User: A cysteine sits on one strand of the site in question, on an anti-sigma factor from Nocardiaceae. The binder is a nanobody, numbered sequentially along its chain like the target, with no antibody scheme.

Target: MTTLPTDLHAGSTIPTLACIRVRAAADQLSTLRGMTCNIAYNHGFDVDGVADLELAIDEAASMLIALAAPGTDITCTFTAPENALRIAVSAISTAEQPAGKSSFSWFVLESLTDHAELDVVRQGAIAYIGTDDAPRRDATNAATVTVTLQKNLLQRPE

Starting nanobody: EVKLVESGGGLVQPGGSLRLSCAASGSIFSIIVMGWYRQTPGKQRDLVADINSDGRIAYGDSVKGRFTISRDNTKNTVYLQMNSLKPEDTAVYYCYGLTDFLPHYWGQGTQVTVSS

How do the two meet?

Advisor: Every structure and outcome here is computed, and none is measured. The binder's Phe29 and Phe101 lie against that cysteine, the target's Cys19. The binder's CDR3 spreads across neighbouring strands, while CDR2 meets the target's loop at Gly124 and Ala125. This design is the baseline until a variant outranks it.

User: Explain briefly how R56Q with F101N changes binding to the target.

Advisor: The pair is predicted to erode binding. The binder's Arg56 lies on the target's Ala125 and hydrogen-bonds to the backbone of Ile126, while its Phe101 covers the target's Cys19, Ile20, Arg21 and Thr75. The variant has no reliable placement. Asparagine probably covers less than the ring, but either edit could be responsible.

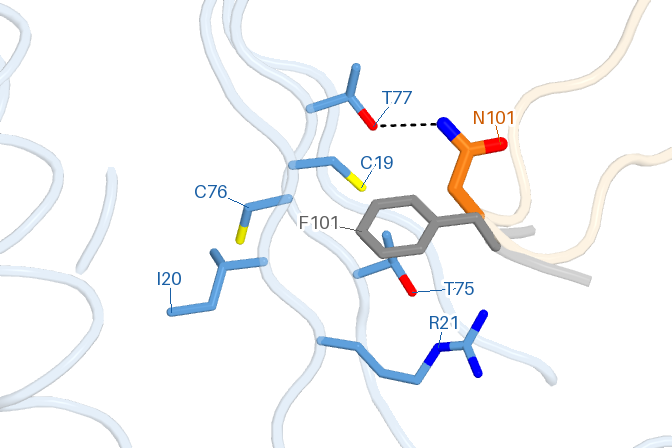
F101N beside the target's Cys19, Ile20, Arg21 and Thr75, with the old side chain gray, the new one orange and target residues blue. Dashes in these pictures mark polar contacts in a single prediction; the discussion ignores those that don't recur across predictions.

User: True or false: H104I is predicted to impair recognition of the target.

Advisor: True, and severely. The binder's His104 hydrogen-bonds to the target's Asp119 and rests against Val121 and Thr144. Isoleucine offers neither a flat ring nor a polar group, which may be why the modelled complex becomes uncertain.

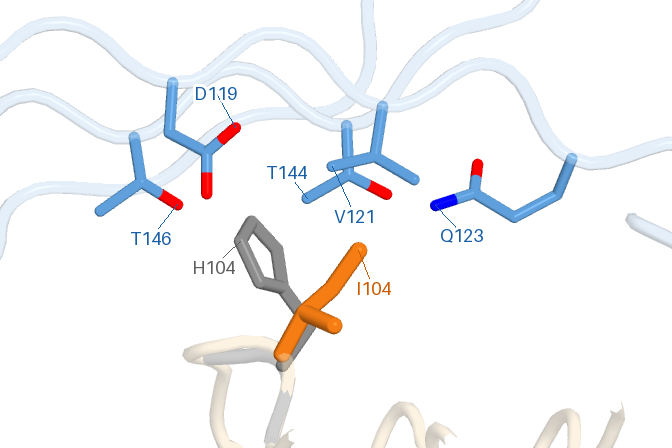
H104I laid onto the baseline's pose, near the target's Asp119, Val121 and Thr144.

User: Which way does affinity move with H104R?

Advisor: Far downward, in the prediction. Arginine could in principle pair with the target's Asp119, but no dependable arrangement emerges. Its long side chain may fit poorly where histidine's compact ring sits.

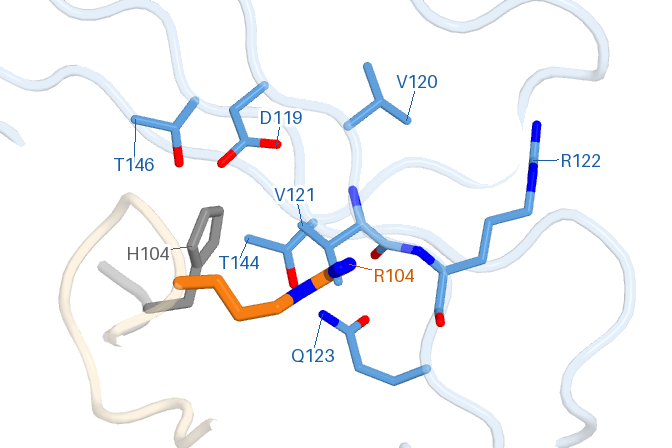
H104R laid onto the baseline's pose, near the target's Asp119, Val121 and Thr144.

User: What does H104K do to binding?

Advisor: It sharply erodes predicted binding, again leaving the docking unclear. Flexible lysine has no ring to set against the target's Val121 and Thr144, and a positive charge near Asp119 seems insufficient.

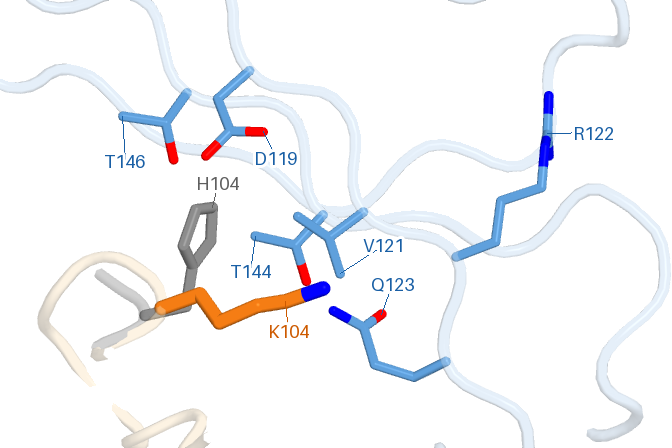
H104K laid onto the baseline's pose, near the target's Asp119, Val121 and Thr144.

User: Would Y96F impair recognition?

Advisor: Yes, recognition is expected to suffer. The binder's Tyr96 leans on the target's Val121 and Gln123 and hydrogen-bonds to the latter. The variant's position is uncertain, but phenylalanine lacks only the hydroxyl, which suggests that this bond matters.

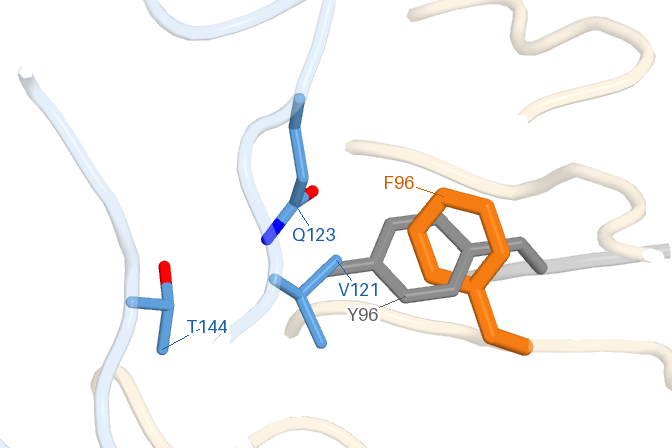
Y96F with the target's Val121, Gln123 and Thr144.

User: In which direction does L102I move affinity?

Advisor: Steeply downward, as modelled. The binder's Leu102 nestles against the target's Thr75, Ser90 and Ala91, whereas the variant finds no convincing fit. Isoleucine is equally large but branches next to the backbone, so shape probably matters as well as hydrophobicity.

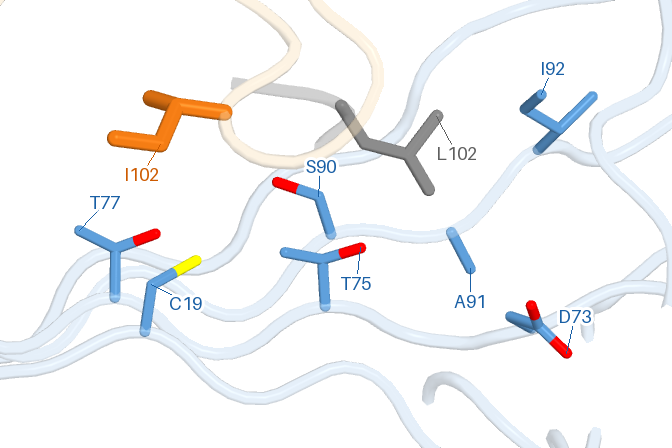
L102I with the target's Thr75, Ser90 and Ala91.

User: Explain how Y96E changes binding.

Advisor: It greatly weakens predicted binding, and the complex cannot be placed reliably. Glutamate could accept a hydrogen bond from the target's Gln123, but it removes the ring and would bring charge toward the nonpolar Val121. The position seems to need both ring and hydroxyl.

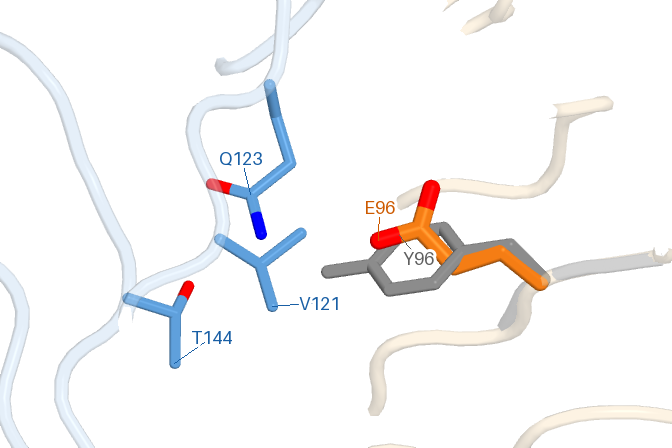
Y96E laid onto the baseline's pose, near the target's Val121, Gln123 and Thr144.

User: True or false: F101H with L102V is predicted to impair recognition.

Advisor: True, by a wide margin, and the binding geometry is unresolved. Histidine is smaller and more polar than the phenylalanine over the target's Cys19, and valine is shorter than the leucine on its Ser90, with isoleucine's early branch. Both could loosen the fit, but their effects cannot be separated.

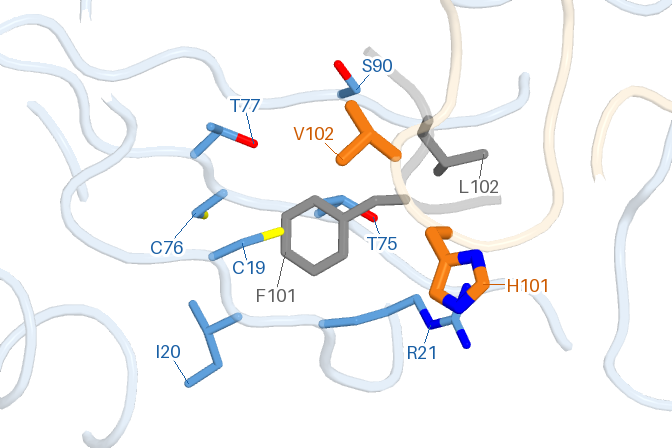
F101H and L102V with the target's Cys19, Arg21, Thr75 and Ser90.

User: Which way does affinity move with P103L?

Advisor: Far upward, in the prediction. The binder's Pro103 only grazes the target's Thr75, Thr77 and Ser90. Leucine settles against Thr77, and the binder's neighbouring Leu102 gains a backbone hydrogen bond to the target's Ser90. Leucine reaches farther, and removing proline's ring may let the loop adjust to the strand. This variant becomes the baseline.

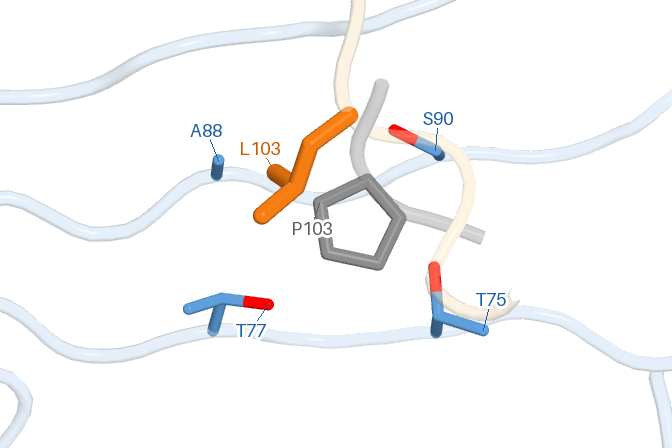
P103L with the target's Thr75, Thr77, Ala88 and Ser90.

User: How does L98P change binding?

Advisor: It badly erodes predicted binding. The binder's Leu98 rests on the target's Thr144, while the proline variant has no trustworthy placement. Proline has less reach and restricts the backbone, so it may both give up that contact and distort CDR3.

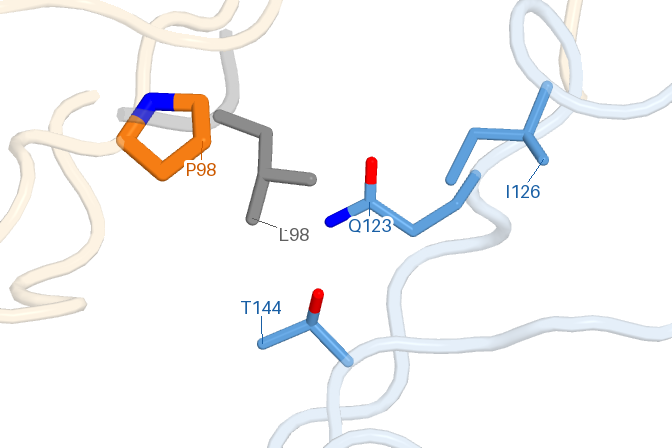
L98P with the target's Gln123, Ile126 and Thr144.

User: Would D100Q impair recognition?

Advisor: Yes, predicted recognition falls sharply, and the docking becomes doubtful. The binder's Asp100 bonds to the target's Arg21 through its backbone, which glutamine also has, so that contact does not explain the result. Aspartate might help by shaping the loop or attracting the arginine's charge.

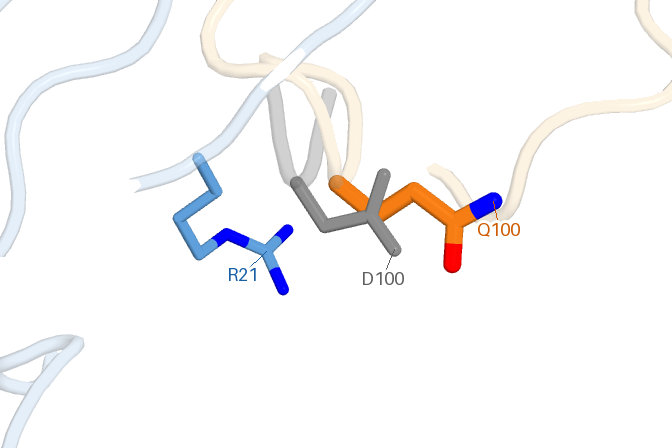
D100Q laid onto the baseline's pose, near the target's Arg21.

User: Where does affinity go with L98V?

Advisor: Downward, as computed. Valine gives up leucine's contact with the target's Thr144 and merely brushes Gln123 and Ile126. The binder shifts, and its Tyr96 loses both contact with the target's Val121 and the bond to Gln123. Its Arg56 trades a salt bridge with the target's Asp138 for contact with Tyr128. As with proline, the shorter reach is a plausible cause.

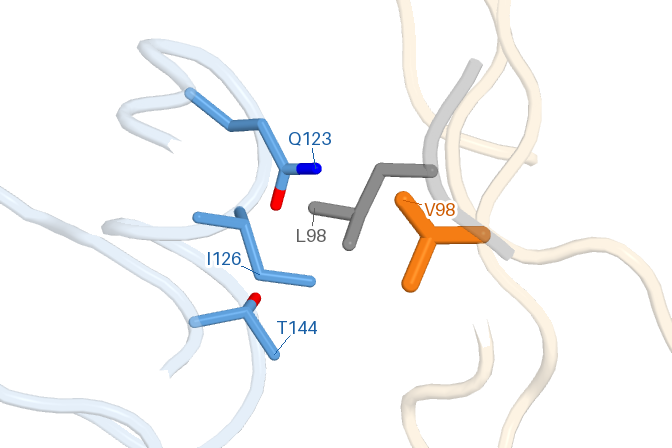
L98V with the target's Gln123, Ile126 and Thr144.

User: Explain what H104F does to binding.

Advisor: It lowers predicted binding. In this baseline, the binder's His104 rests on the target's Val121 and Thr144. Phenylalanine keeps those contacts and adds Gln123, but the binder's Tyr96 comes away from Val121. The larger ring may crowd its neighbour.

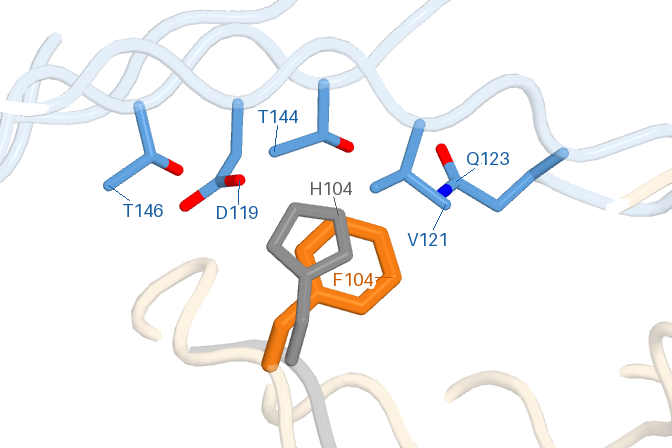
H104F with the target's Val121, Gln123 and Thr144.

User: True or false: G26N with I51Y is predicted to impair recognition.

Advisor: False; predicted recognition improves. The binder's position 26 has no lasting target contact before or after, and Tyr51 loses even isoleucine's faint touch on the target's Ala125. Elsewhere, the binder's His104 gains a hydrogen bond to the target's Thr146. The effect appears indirect, and neither edit can be credited alone. Both enter the baseline.

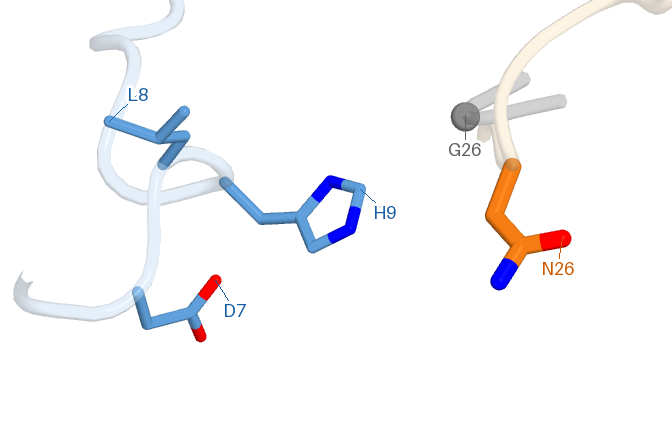
G26N with the target's Asp7, Leu8 and His9.

User: Which way does A58G move affinity?

Advisor: Upward, in the prediction. The binder's Ala58 sits against the target's Gly124 and Ala125, which glycine only skims. The binder's Val33 gains contact with the target's Ile126, while its Tyr96 stops leaning on Gln123 but keeps the hydrogen bond. Removing the methyl group may let the target's loop settle more comfortably. The edit joins the baseline.

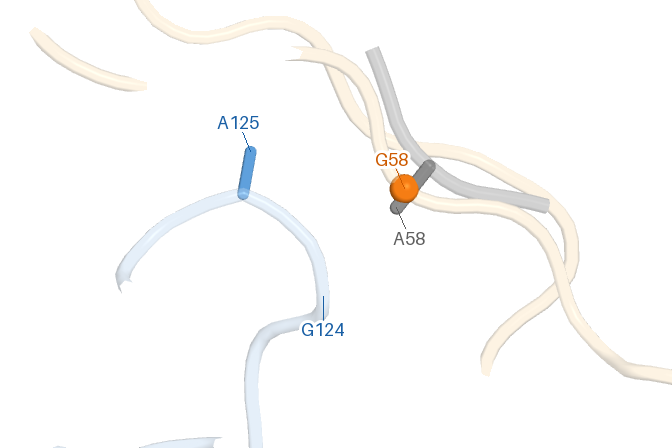
A58G with the target's Gly124 and Ala125.

User: How does H104F change binding on this baseline?

Advisor: It erodes predicted binding heavily. Phenylalanine still touches the target's Val121 and Thr144 but cannot make histidine's hydrogen bond to Thr146. The binder shifts, and its Tyr96 loses its hold on the target's Val121 and Gln123. The penalty may be larger than before because histidine now has a bond to lose.

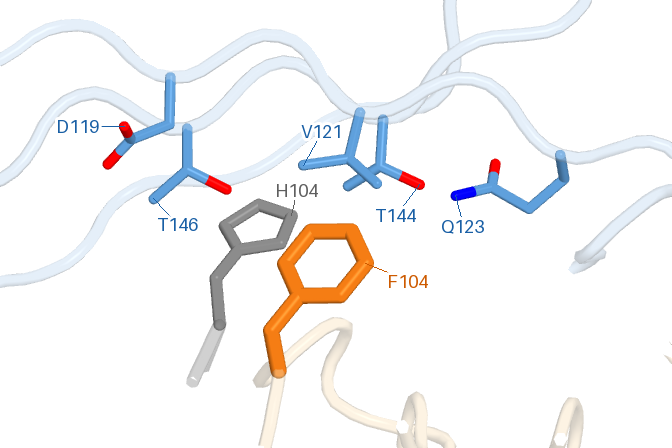
H104F with the target's Val121, Gln123, Thr144 and Thr146.

User: Would L102N impair recognition?

Advisor: Yes, a large loss is predicted. Asparagine keeps the backbone bond and contact with the target's Ser90 but loses leucine's contacts with Ala91 and Ile92. The binder's His104 also leaves the target's Thr144 and Thr146, touching Asp119 instead. A short polar side chain apparently cannot fill this hydrophobic spot or keep the loop in place.

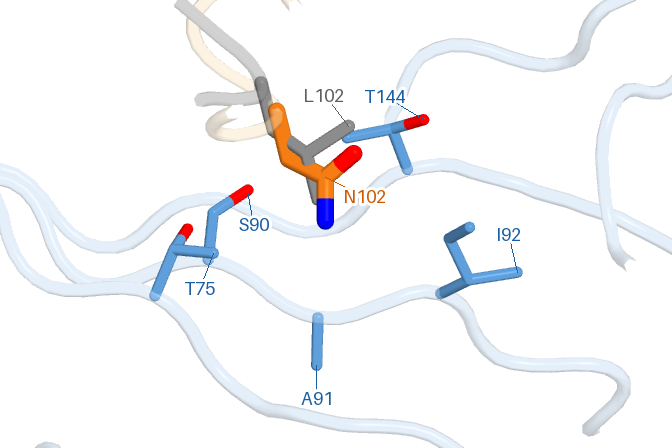
L102N with the target's Ser90, Ala91, Ile92 and Thr144.

User: Which design comes out best overall?

Advisor: The one carrying G26N, I51Y, A58G and P103L. Its predicted binding is far better than the starting nanobody's, and its interface is modelled with confidence.

Final nanobody: EVKLVESGGGLVQPGGSLRLSCAASNSIFSIIVMGWYRQTPGKQRDLVADYNSDGRIGYGDSVKGRFTISRDNTKNTVYLQMNSLKPEDTAVYYCYGLTDFLLHYWGQGTQVTVSS

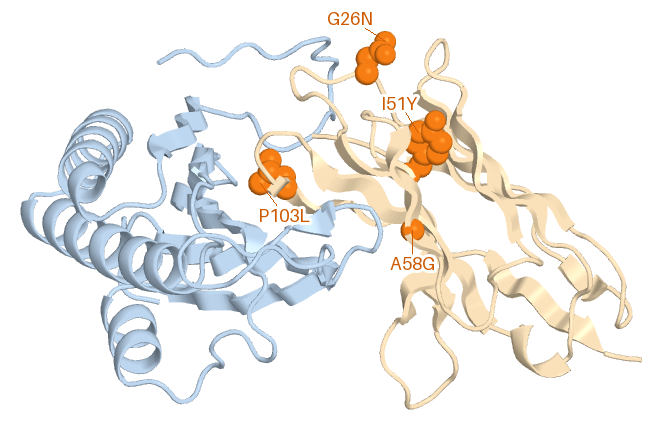
The whole final complex, with the target pale blue, the binder pale orange and side chains that differ from the start as orange spheres.

User: What does this target want from a binder?

Advisor: The predictions favor a CDR3 fitted closely across the strands. Binder position 102 suits leucine, against the target's Ser90, Ala91 and Ile92, and position 103 suits leucine over proline, reaching Thr77. Position 98 needs leucine's reach to the target's Thr144. The binder's Phe101 covers the patch around the target's Cys19, though it is only ever replaced alongside another edit, and its Asp100 is preferred to glutamine.

Around the target's Val121, the predictions favor rings that can also hydrogen-bond: the binder's Tyr96 to the target's Gln123, and its His104 to Thr146. The binder's Tyr37 and Trp106 also touch Val121, and its Asp50 and Asn52 bond to the backbone of the target's loop, though none of these is varied. Beside that loop, glycine is favored over alanine at binder position 58. The binder's Asn26 and Tyr51 are supported only as a pair.

The predictions argue against shorter or early-branching side chains at binder positions 98 and 102, against losing the ring or hydroxyl at 96, and against long cationic or purely hydrophobic replacements for the histidine at 104.